Target, ribosomal RNA large subunit methyltransferase H: MARAFHVVWAGRHQRSTWDALCDGYRRRIARYAAIHDRPVKARGGGDVKSRRRAEGKALRAALPDPCFTIALDRRGTSLSSAALARRLDRLQTTWPHPIAFLIGSDVGLDPPLVEEARMVLSFGPLTLAHELARLTLYEQLYRSLSITRGINYHRPSL

Starting design, a 79-residue minibinder: GITFEELRERLKALKEAAPNDENLQEEVEAALAQVEKLMEAGGSSDSSDDDSEYQSEFHLELLEKVLDELEKILEKKNQ

Predicted structure:
Amino acid sequence: MARAFHVVWAGRHQRSTWDALCDGYRRRIARYAAIHDRPVKARGGGDVKSRRRAEGKALRAALPDPCFTIALDRRGTSLSSAALARRLDRLQTTWPHPIAFLIGSDVGLDPPLVEEARMVLSFGPLTLAHELARLTLYEQLYRSLSITRGINYHRPSL
Amino acid sequence: GITFEELRERLKALKEAAPNDENLQEEVEAALAQVEKLMEAGGSSDSSDDDSEYQSEFHLELLEKVLDELEKILEKKNQ
Repeated sequence: MARAFHVVWAGRHQRSTWDALCDGYRRRIARYAAIHDRPVKARGGGDVKSRRRAEGKALRAALPDPCFTIALDRRGTSLSSAALARRLDRLQTTWPHPIAFLIGSDVGLDPPLVEEARMVLSFGPLTLAHELARLTLYEQLYRSLSITRGINYHRPSL
Repeated sequence: GITFEELRERLKALKEAAPNDENLQEEVEAALAQVEKLMEAGGSSDSSDDDSEYQSEFHLELLEKVLDELEKILEKKNQ
């Protein structure tokens, strides 16, 4: 049985185009792996540090216990789609618990949460809106499964 | 494929076409802000040019999907 993926994220949870696209990829992923979308709500004070801390607490509370945590942060490790697919495949065969991705809101992830993560993943050096970061993660998870399972999912135009 | 300039212009057109739709405005503004940021940063990375260009092109494709969905929403509201 493949280990479940959890996408645990902070931000406004509303019906949106971003949510619809993410759900499309989630449903495709669900054919091959258990996957759970876990939005969290947190209200901090009016400043960035207070919001970040409150969100970090909510994100931590939503994690499965135990799990392998992967924090998304532009300063983390950048991997090609093939390298990410291999890394996730190895985790699913060697790690006995769920794999959880952490995505911050517009204020970013609380630094202690990033420091505690077993891996910090980057989708490039460019700053991404948190909605695009989540969409990117879902697309890359599906692409990773496509690579490891031999699913026909073509690169755009070569 | 679509360029960032074309994506920006189509998003601006959506913004102007539905000025009273607060939800659509919010989503278009979020997408437009991201496009502007990627355009500004596109040539300034000190990392490999190939890596930066690949990441930008990948995100361009995802943002085009967002644009397509937003255009569908507007089309449904007009008809």

The site combines hydrophobic residues on the target's helices (Trp18, Leu21, Leu132, Leu135) with a loop carrying Phe123, Leu126 and Leu128, alongside polar Thr17, Thr136, Glu139 and Gln140. The binder's third helix lays Phe58, His59, Leu62, Leu63 and Val66 across this surface. From its second helix, Glu27 hydrogen-bonds to target Thr17, and Gln34 to the backbone of target Ala129. Every structure and binding outcome here comes from computation rather than experiment. All mutations are in the binder.

Consider Glu26Met + Leu70Arg, which is predicted to worsen binding relative to the start. Met26 only grazes target Gln14, while Arg70 meets target Thr17 as leucine did. Elsewhere, binder Leu38 loses target Leu126, and binder Lys65 trades packing against target Leu21 for a hydrogen bond to Tyr25. Reduced hydrophobic contact may explain the loss.

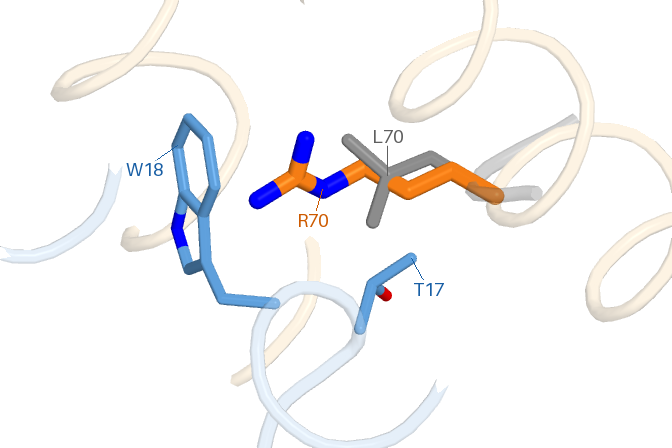
Leu70Arg beside target Thr17 and Trp18, with the old side chain gray, the new one orange and target residues blue. Throughout, dashed lines are the polar contacts of just the one model drawn; a bond that most other predictions lack is treated as absent in the text.

For Ala41Tyr + Leu62Trp + Val66Ile + Glu69Met, the modelled result is a loss against the starting design. The binder adopts a different pose: position 62 leaves the patch around target Leu132 and Leu135 for Phe123, Gly124 and Gln140, Ile66 and Met69 move into the vacated area, and Tyr41 finds no lasting partner. Tryptophan may be too large for the leucine's place, though no mutation is isolated.

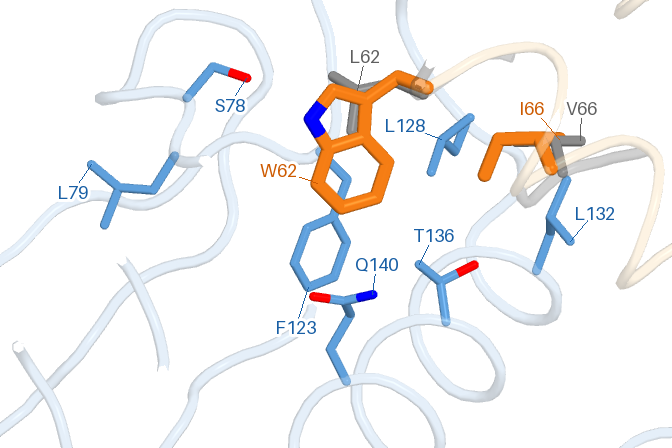
Leu62Trp and Val66Ile, with the old binder laid onto the variant's pose, near target Phe123, Leu128, Leu132 and Gln140.

What Asp51Tyr + Glu61Arg does is boost predicted binding, making this the best design so far. Asp51, on the third helix, had no stable contact, whereas tyrosine lies against target Ser78 and Leu79 and hydrogen-bonds to the Leu79 backbone. Position 61 stays off the target, so the tyrosine's reach to this loop is the likelier cause. Both mutations carry forward.

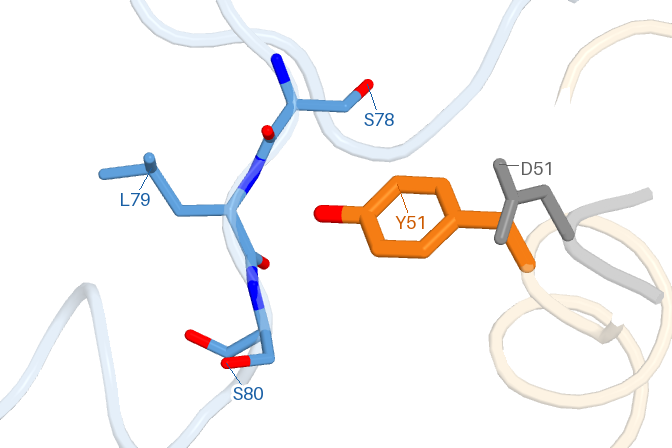
Asp51Tyr with target Ser78, Leu79 and Ser80.

Take His59Trp, which sharply worsens computed binding. Tryptophan still contacts target Leu128 and Leu132 but gives up the histidine's packing and hydrogen bond with target Thr136. This suggests that a hydroxyl amid hydrophobic residues needs a polar partner.

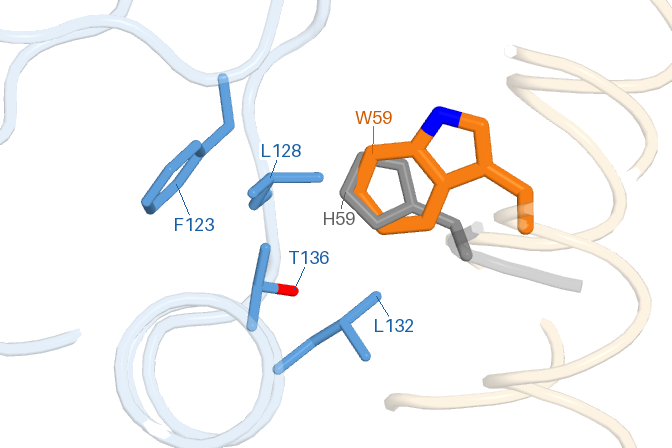
His59Trp among target Phe123, Leu128, Leu132 and Thr136.

With Glu27Lys + Tyr54Leu + Glu57Lys + Val66Leu, the prediction is a large loss against the best design so far. The binder cannot be placed reliably, so only the old contacts offer clues. Glu27 hydrogen-bonded to the backbone and side chain of target Thr17, and lysine cannot replace it as an acceptor. Changing Val66, which sat against target Trp18 and Leu21, could also matter.

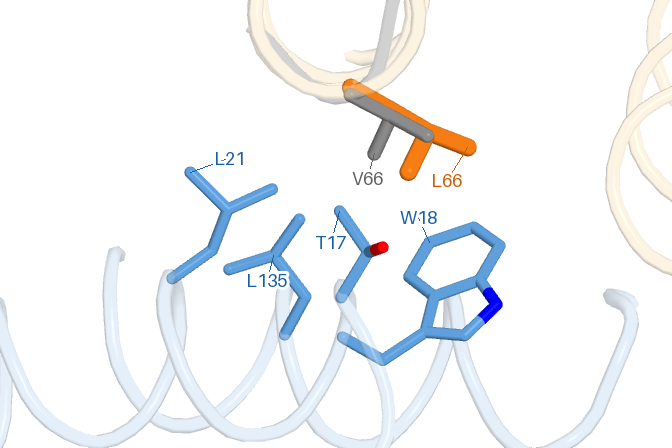
Val66Leu with target Thr17, Trp18, Leu21 and Leu135.

Glu26Gln + Glu57Ile essentially leaves predicted binding as it was, and is not kept. Position 26 still has no regular partner, and Ile57 only brushes target Leu158, against which the glutamate rested. Both positions appear peripheral.

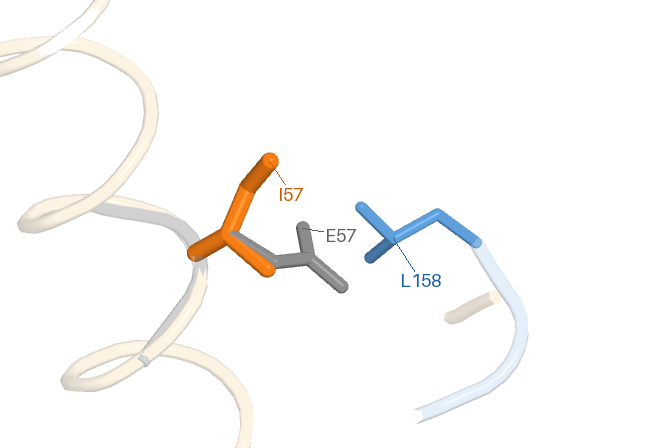
Glu57Ile beside target Leu158.

Consider Leu63Trp, which is expected to weaken binding greatly. Leu63 fitted against target Trp18 and Leu132, and this mutation alone leaves no dependable pose. The space probably cannot hold a rigid double ring.

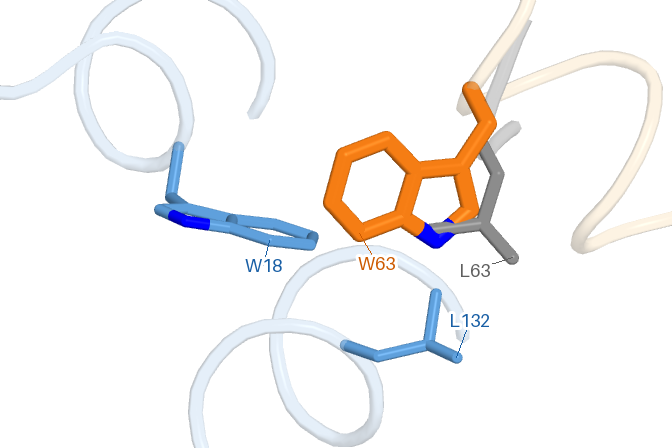
Leu63Trp, laid onto the earlier design's pose, with target Trp18 and Leu132.

For Tyr54Val + Leu63Phe + Val66Trp + Ile73Thr, computed binding falls far below the best design so far. Phe63 and Trp66 retain their predecessors' partners around target Trp18, Val54 meets target Leu158, and Thr73 loses a faint contact with target Thr17. These contacts do not explain so large a drop, although aromatic crowding near target Trp18 is plausible.

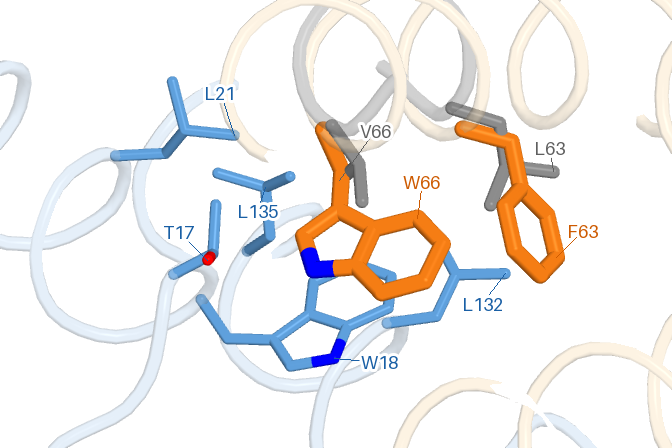
Val66Trp and Leu63Phe with target Thr17, Trp18, Leu21, Leu132 and Leu135.

Ala30Asn leaves modelled binding about where it was. On the second helix, asparagine just reaches target Trp18 and Glu131, where alanine made no consistent contact. So light a touch apparently adds little, and alanine stays.

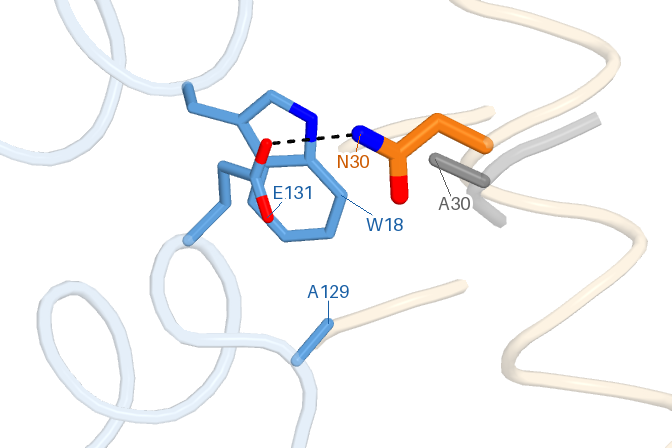
Ala30Asn near target Trp18, Ala129 and Glu131.

Take Gln55Met, which greatly improves predicted binding and becomes the best design so far. Both side chains lie against target Phe123, but nonpolar methionine should suit an aromatic face better than an amide that must shed water. A helical turn away, binder Tyr51 also gains contact with target Phe123 and Gly124 and a hydrogen bond to the Ser122 backbone, so part of the benefit may be indirect.

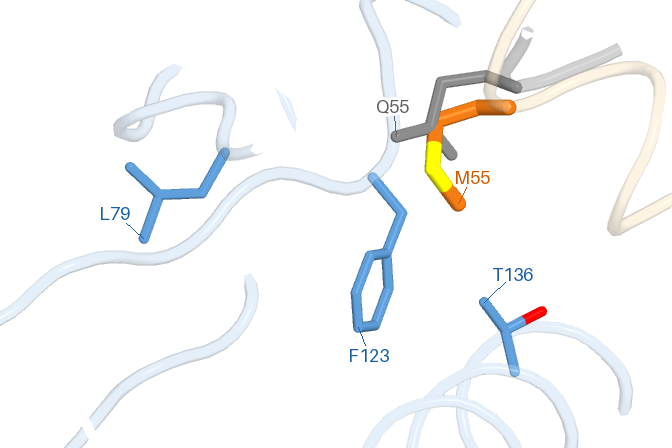
Gln55Met with target Leu79, Phe123 and Thr136.

When Ala30Asn is examined with Met55 in place, the computed result is parity with the best design so far. Asparagine now hydrogen-bonds to target Glu131, perhaps merely replacing bonds to water, while binder Leu62 loses target Leu132. The mutation is not kept.

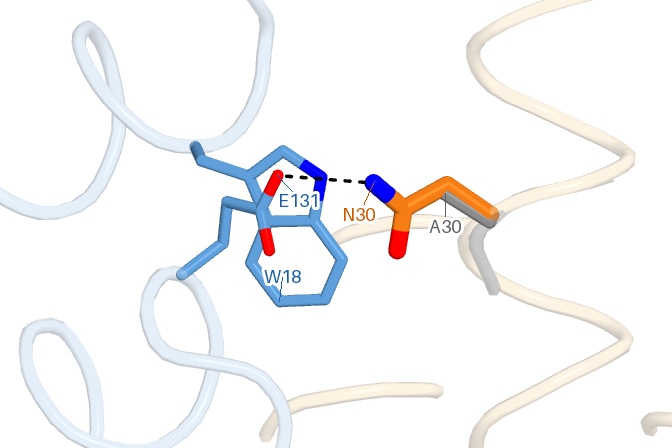
Ala30Asn beside target Trp18 and Glu131.

What Leu38Ala + Tyr51Trp + Leu62Ile + Val66Ala does is reduce predicted binding severely. No trustworthy pose emerges. The alanines shorten side chains that covered target Leu126, Trp18 and Leu21, isoleucine reshapes a central contact, and tryptophan lacks the hydroxyl of Tyr51, a residue that bonded to the target backbone at Leu79 and Ser122. Any of these could contribute.

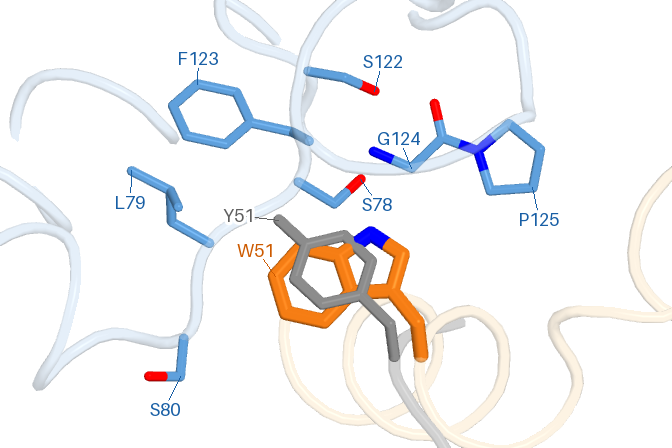
Tyr51Trp with target Ser78, Leu79, Ser122, Phe123 and Gly124.

Consider Gln34Ile, which is predicted to leave binding alone and is not adopted here. Glutamine touched target Leu128 and Leu132 and hydrogen-bonded to the Ala129 backbone, whereas isoleucine packs against target Trp18 and Ala129. The new hydrophobic contact seems to offset what is given up.

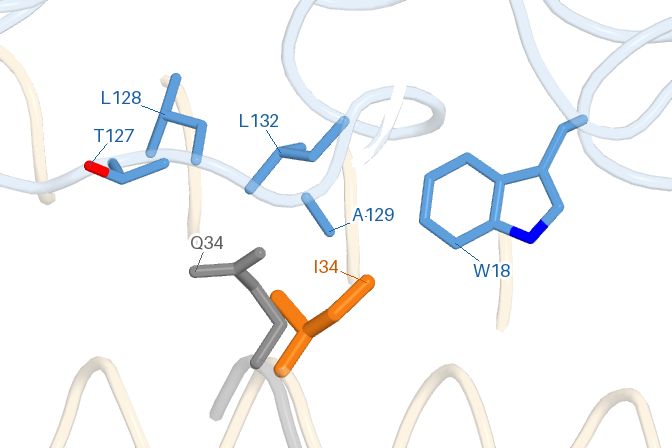
Gln34Ile among target Trp18, Leu128, Ala129 and Leu132.

For Gln34Ile + Phe58Leu + Lys65Met + Glu69Tyr, the modelled result is a gain, and all four mutations enter the best design so far. Ile34 again meets target Trp18 and Ala129, and Leu58 contacts target Glu139 and Gln140 instead of Arg143. Met65 adds target Tyr25 to Leu21, and Tyr69 adds target Ala20 to Thr17. Binder Tyr54 gains hydrogen bonds to target Gln140 and Arg143, possibly because the smaller Leu58 makes room, although binder Tyr51 loses its bond to target Leu79. Since Gln34Ile alone was neutral, the gain probably involves the other mutations, two of which replace charged side chains beside a hydrophobic patch.

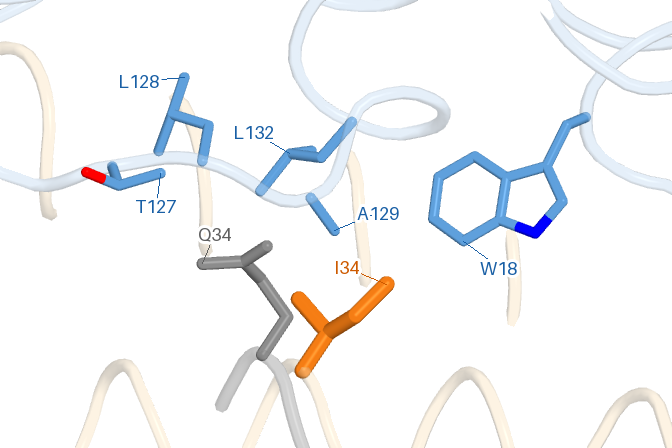
Gln34Ile with target Trp18, Thr127, Leu128, Ala129 and Leu132.

On this background, His59Trp leaves expected binding as it was, and histidine stays. Tryptophan contacts target Leu128 and Leu132 as before, but this time preserves the hydrogen bond to target Thr136. The contrast with its earlier large loss suggests that the bond matters more than which ring supplies it.

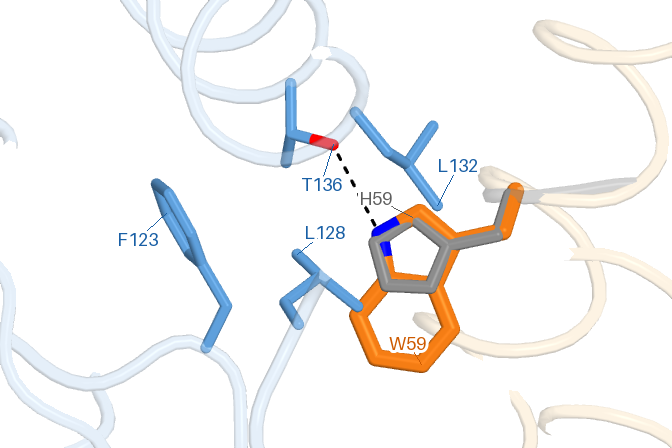
His59Trp beside target Phe123, Leu128, Leu132 and Thr136.

Take His59Trp + Leu63Met, which makes little difference to computed binding and is not carried forward. Trp59 again bonds to target Thr136 and also reaches Leu126, while Met63 keeps the leucine's contact with target Trp18. Flexible methionine, close to leucine in size, presumably fits where the aromatic rings may not.

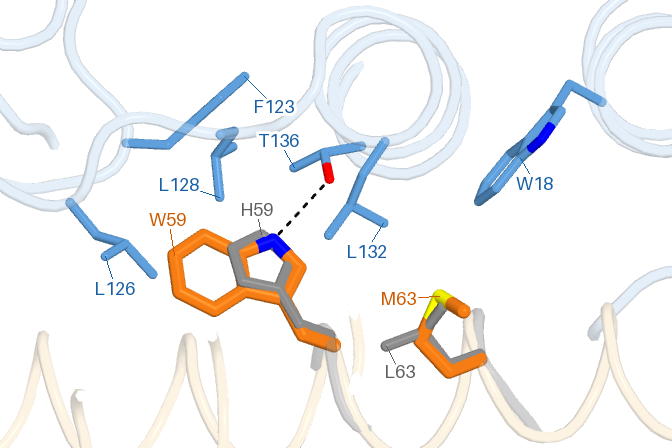
His59Trp and Leu63Met with target Trp18, Leu126, Leu128, Leu132 and Thr136.

With Glu27Ser + Leu63Glu, the predicted result is a large loss against the best design so far. The binder's placement becomes uncertain. Serine is probably too short to reproduce the bonds to target Thr17, and Glu63 would bury a charge against target Trp18, but the two effects cannot be separated.

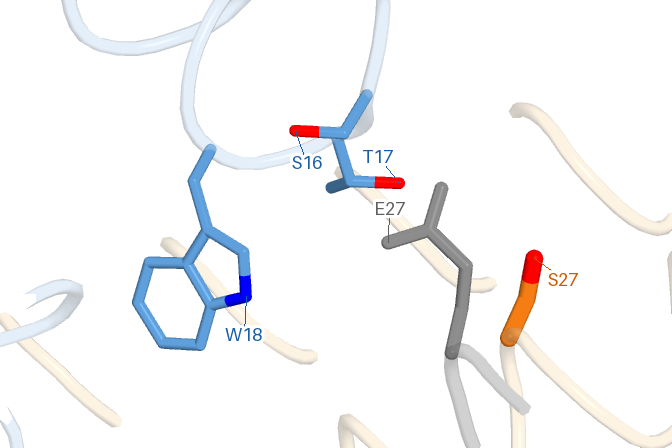
Glu27Ser, laid onto the earlier design's pose, with target Ser16, Thr17 and Trp18.

The best design overall carries Gln34Ile + Asp51Tyr + Gln55Met + Phe58Leu + Glu61Arg + Lys65Met + Glu69Tyr. Its interface is modelled with confidence, and it is predicted to bind far better than the start.

Final sequence: GITFEELRERLKALKEAAPNDENLQEEVEAALAIVEKLMEAGGSSDSSDDYSEYMSELHLRLLEMVLDYLEKILEKKNQ

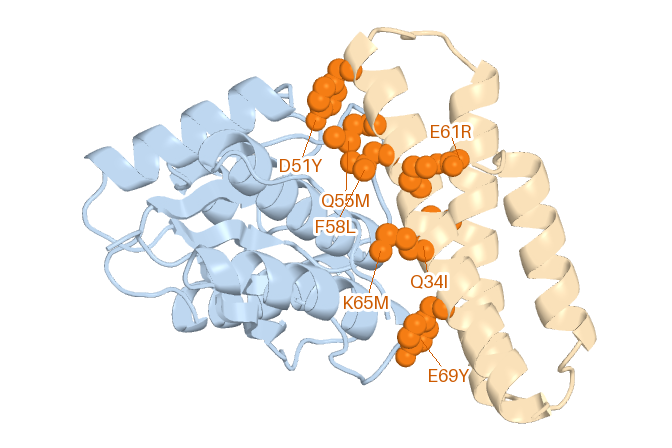
The whole final complex, target pale blue and binder pale orange, with side chains that differ from the start as orange spheres.

The predictions favor a third helix with moderately sized hydrophobic side chains at its center: Leu62 against target Leu132 and Leu135, leucine or methionine at 63 against target Trp18, and Val66 against target Trp18 and Leu21. Met55 on target Phe123 is the clearest single gain. Leu58, Met65 and Tyr69 are supported only as a group, together with Ile34.

They also favor hydrogen bonds around this core: from binder Glu27 to target Thr17, from a ring nitrogen at binder position 59 to target Thr136, from binder Tyr51 to the target's loop backbone, and from binder Tyr54 to target Ser81, Gln140 and Arg143. They argue against tryptophan at 63 and against leaving target Thr136 unpaired. With less certainty, because the mutations came in combinations, they disfavor phenylalanine or glutamate at 63 and the replacement of binder Glu27, Leu62 or Val66.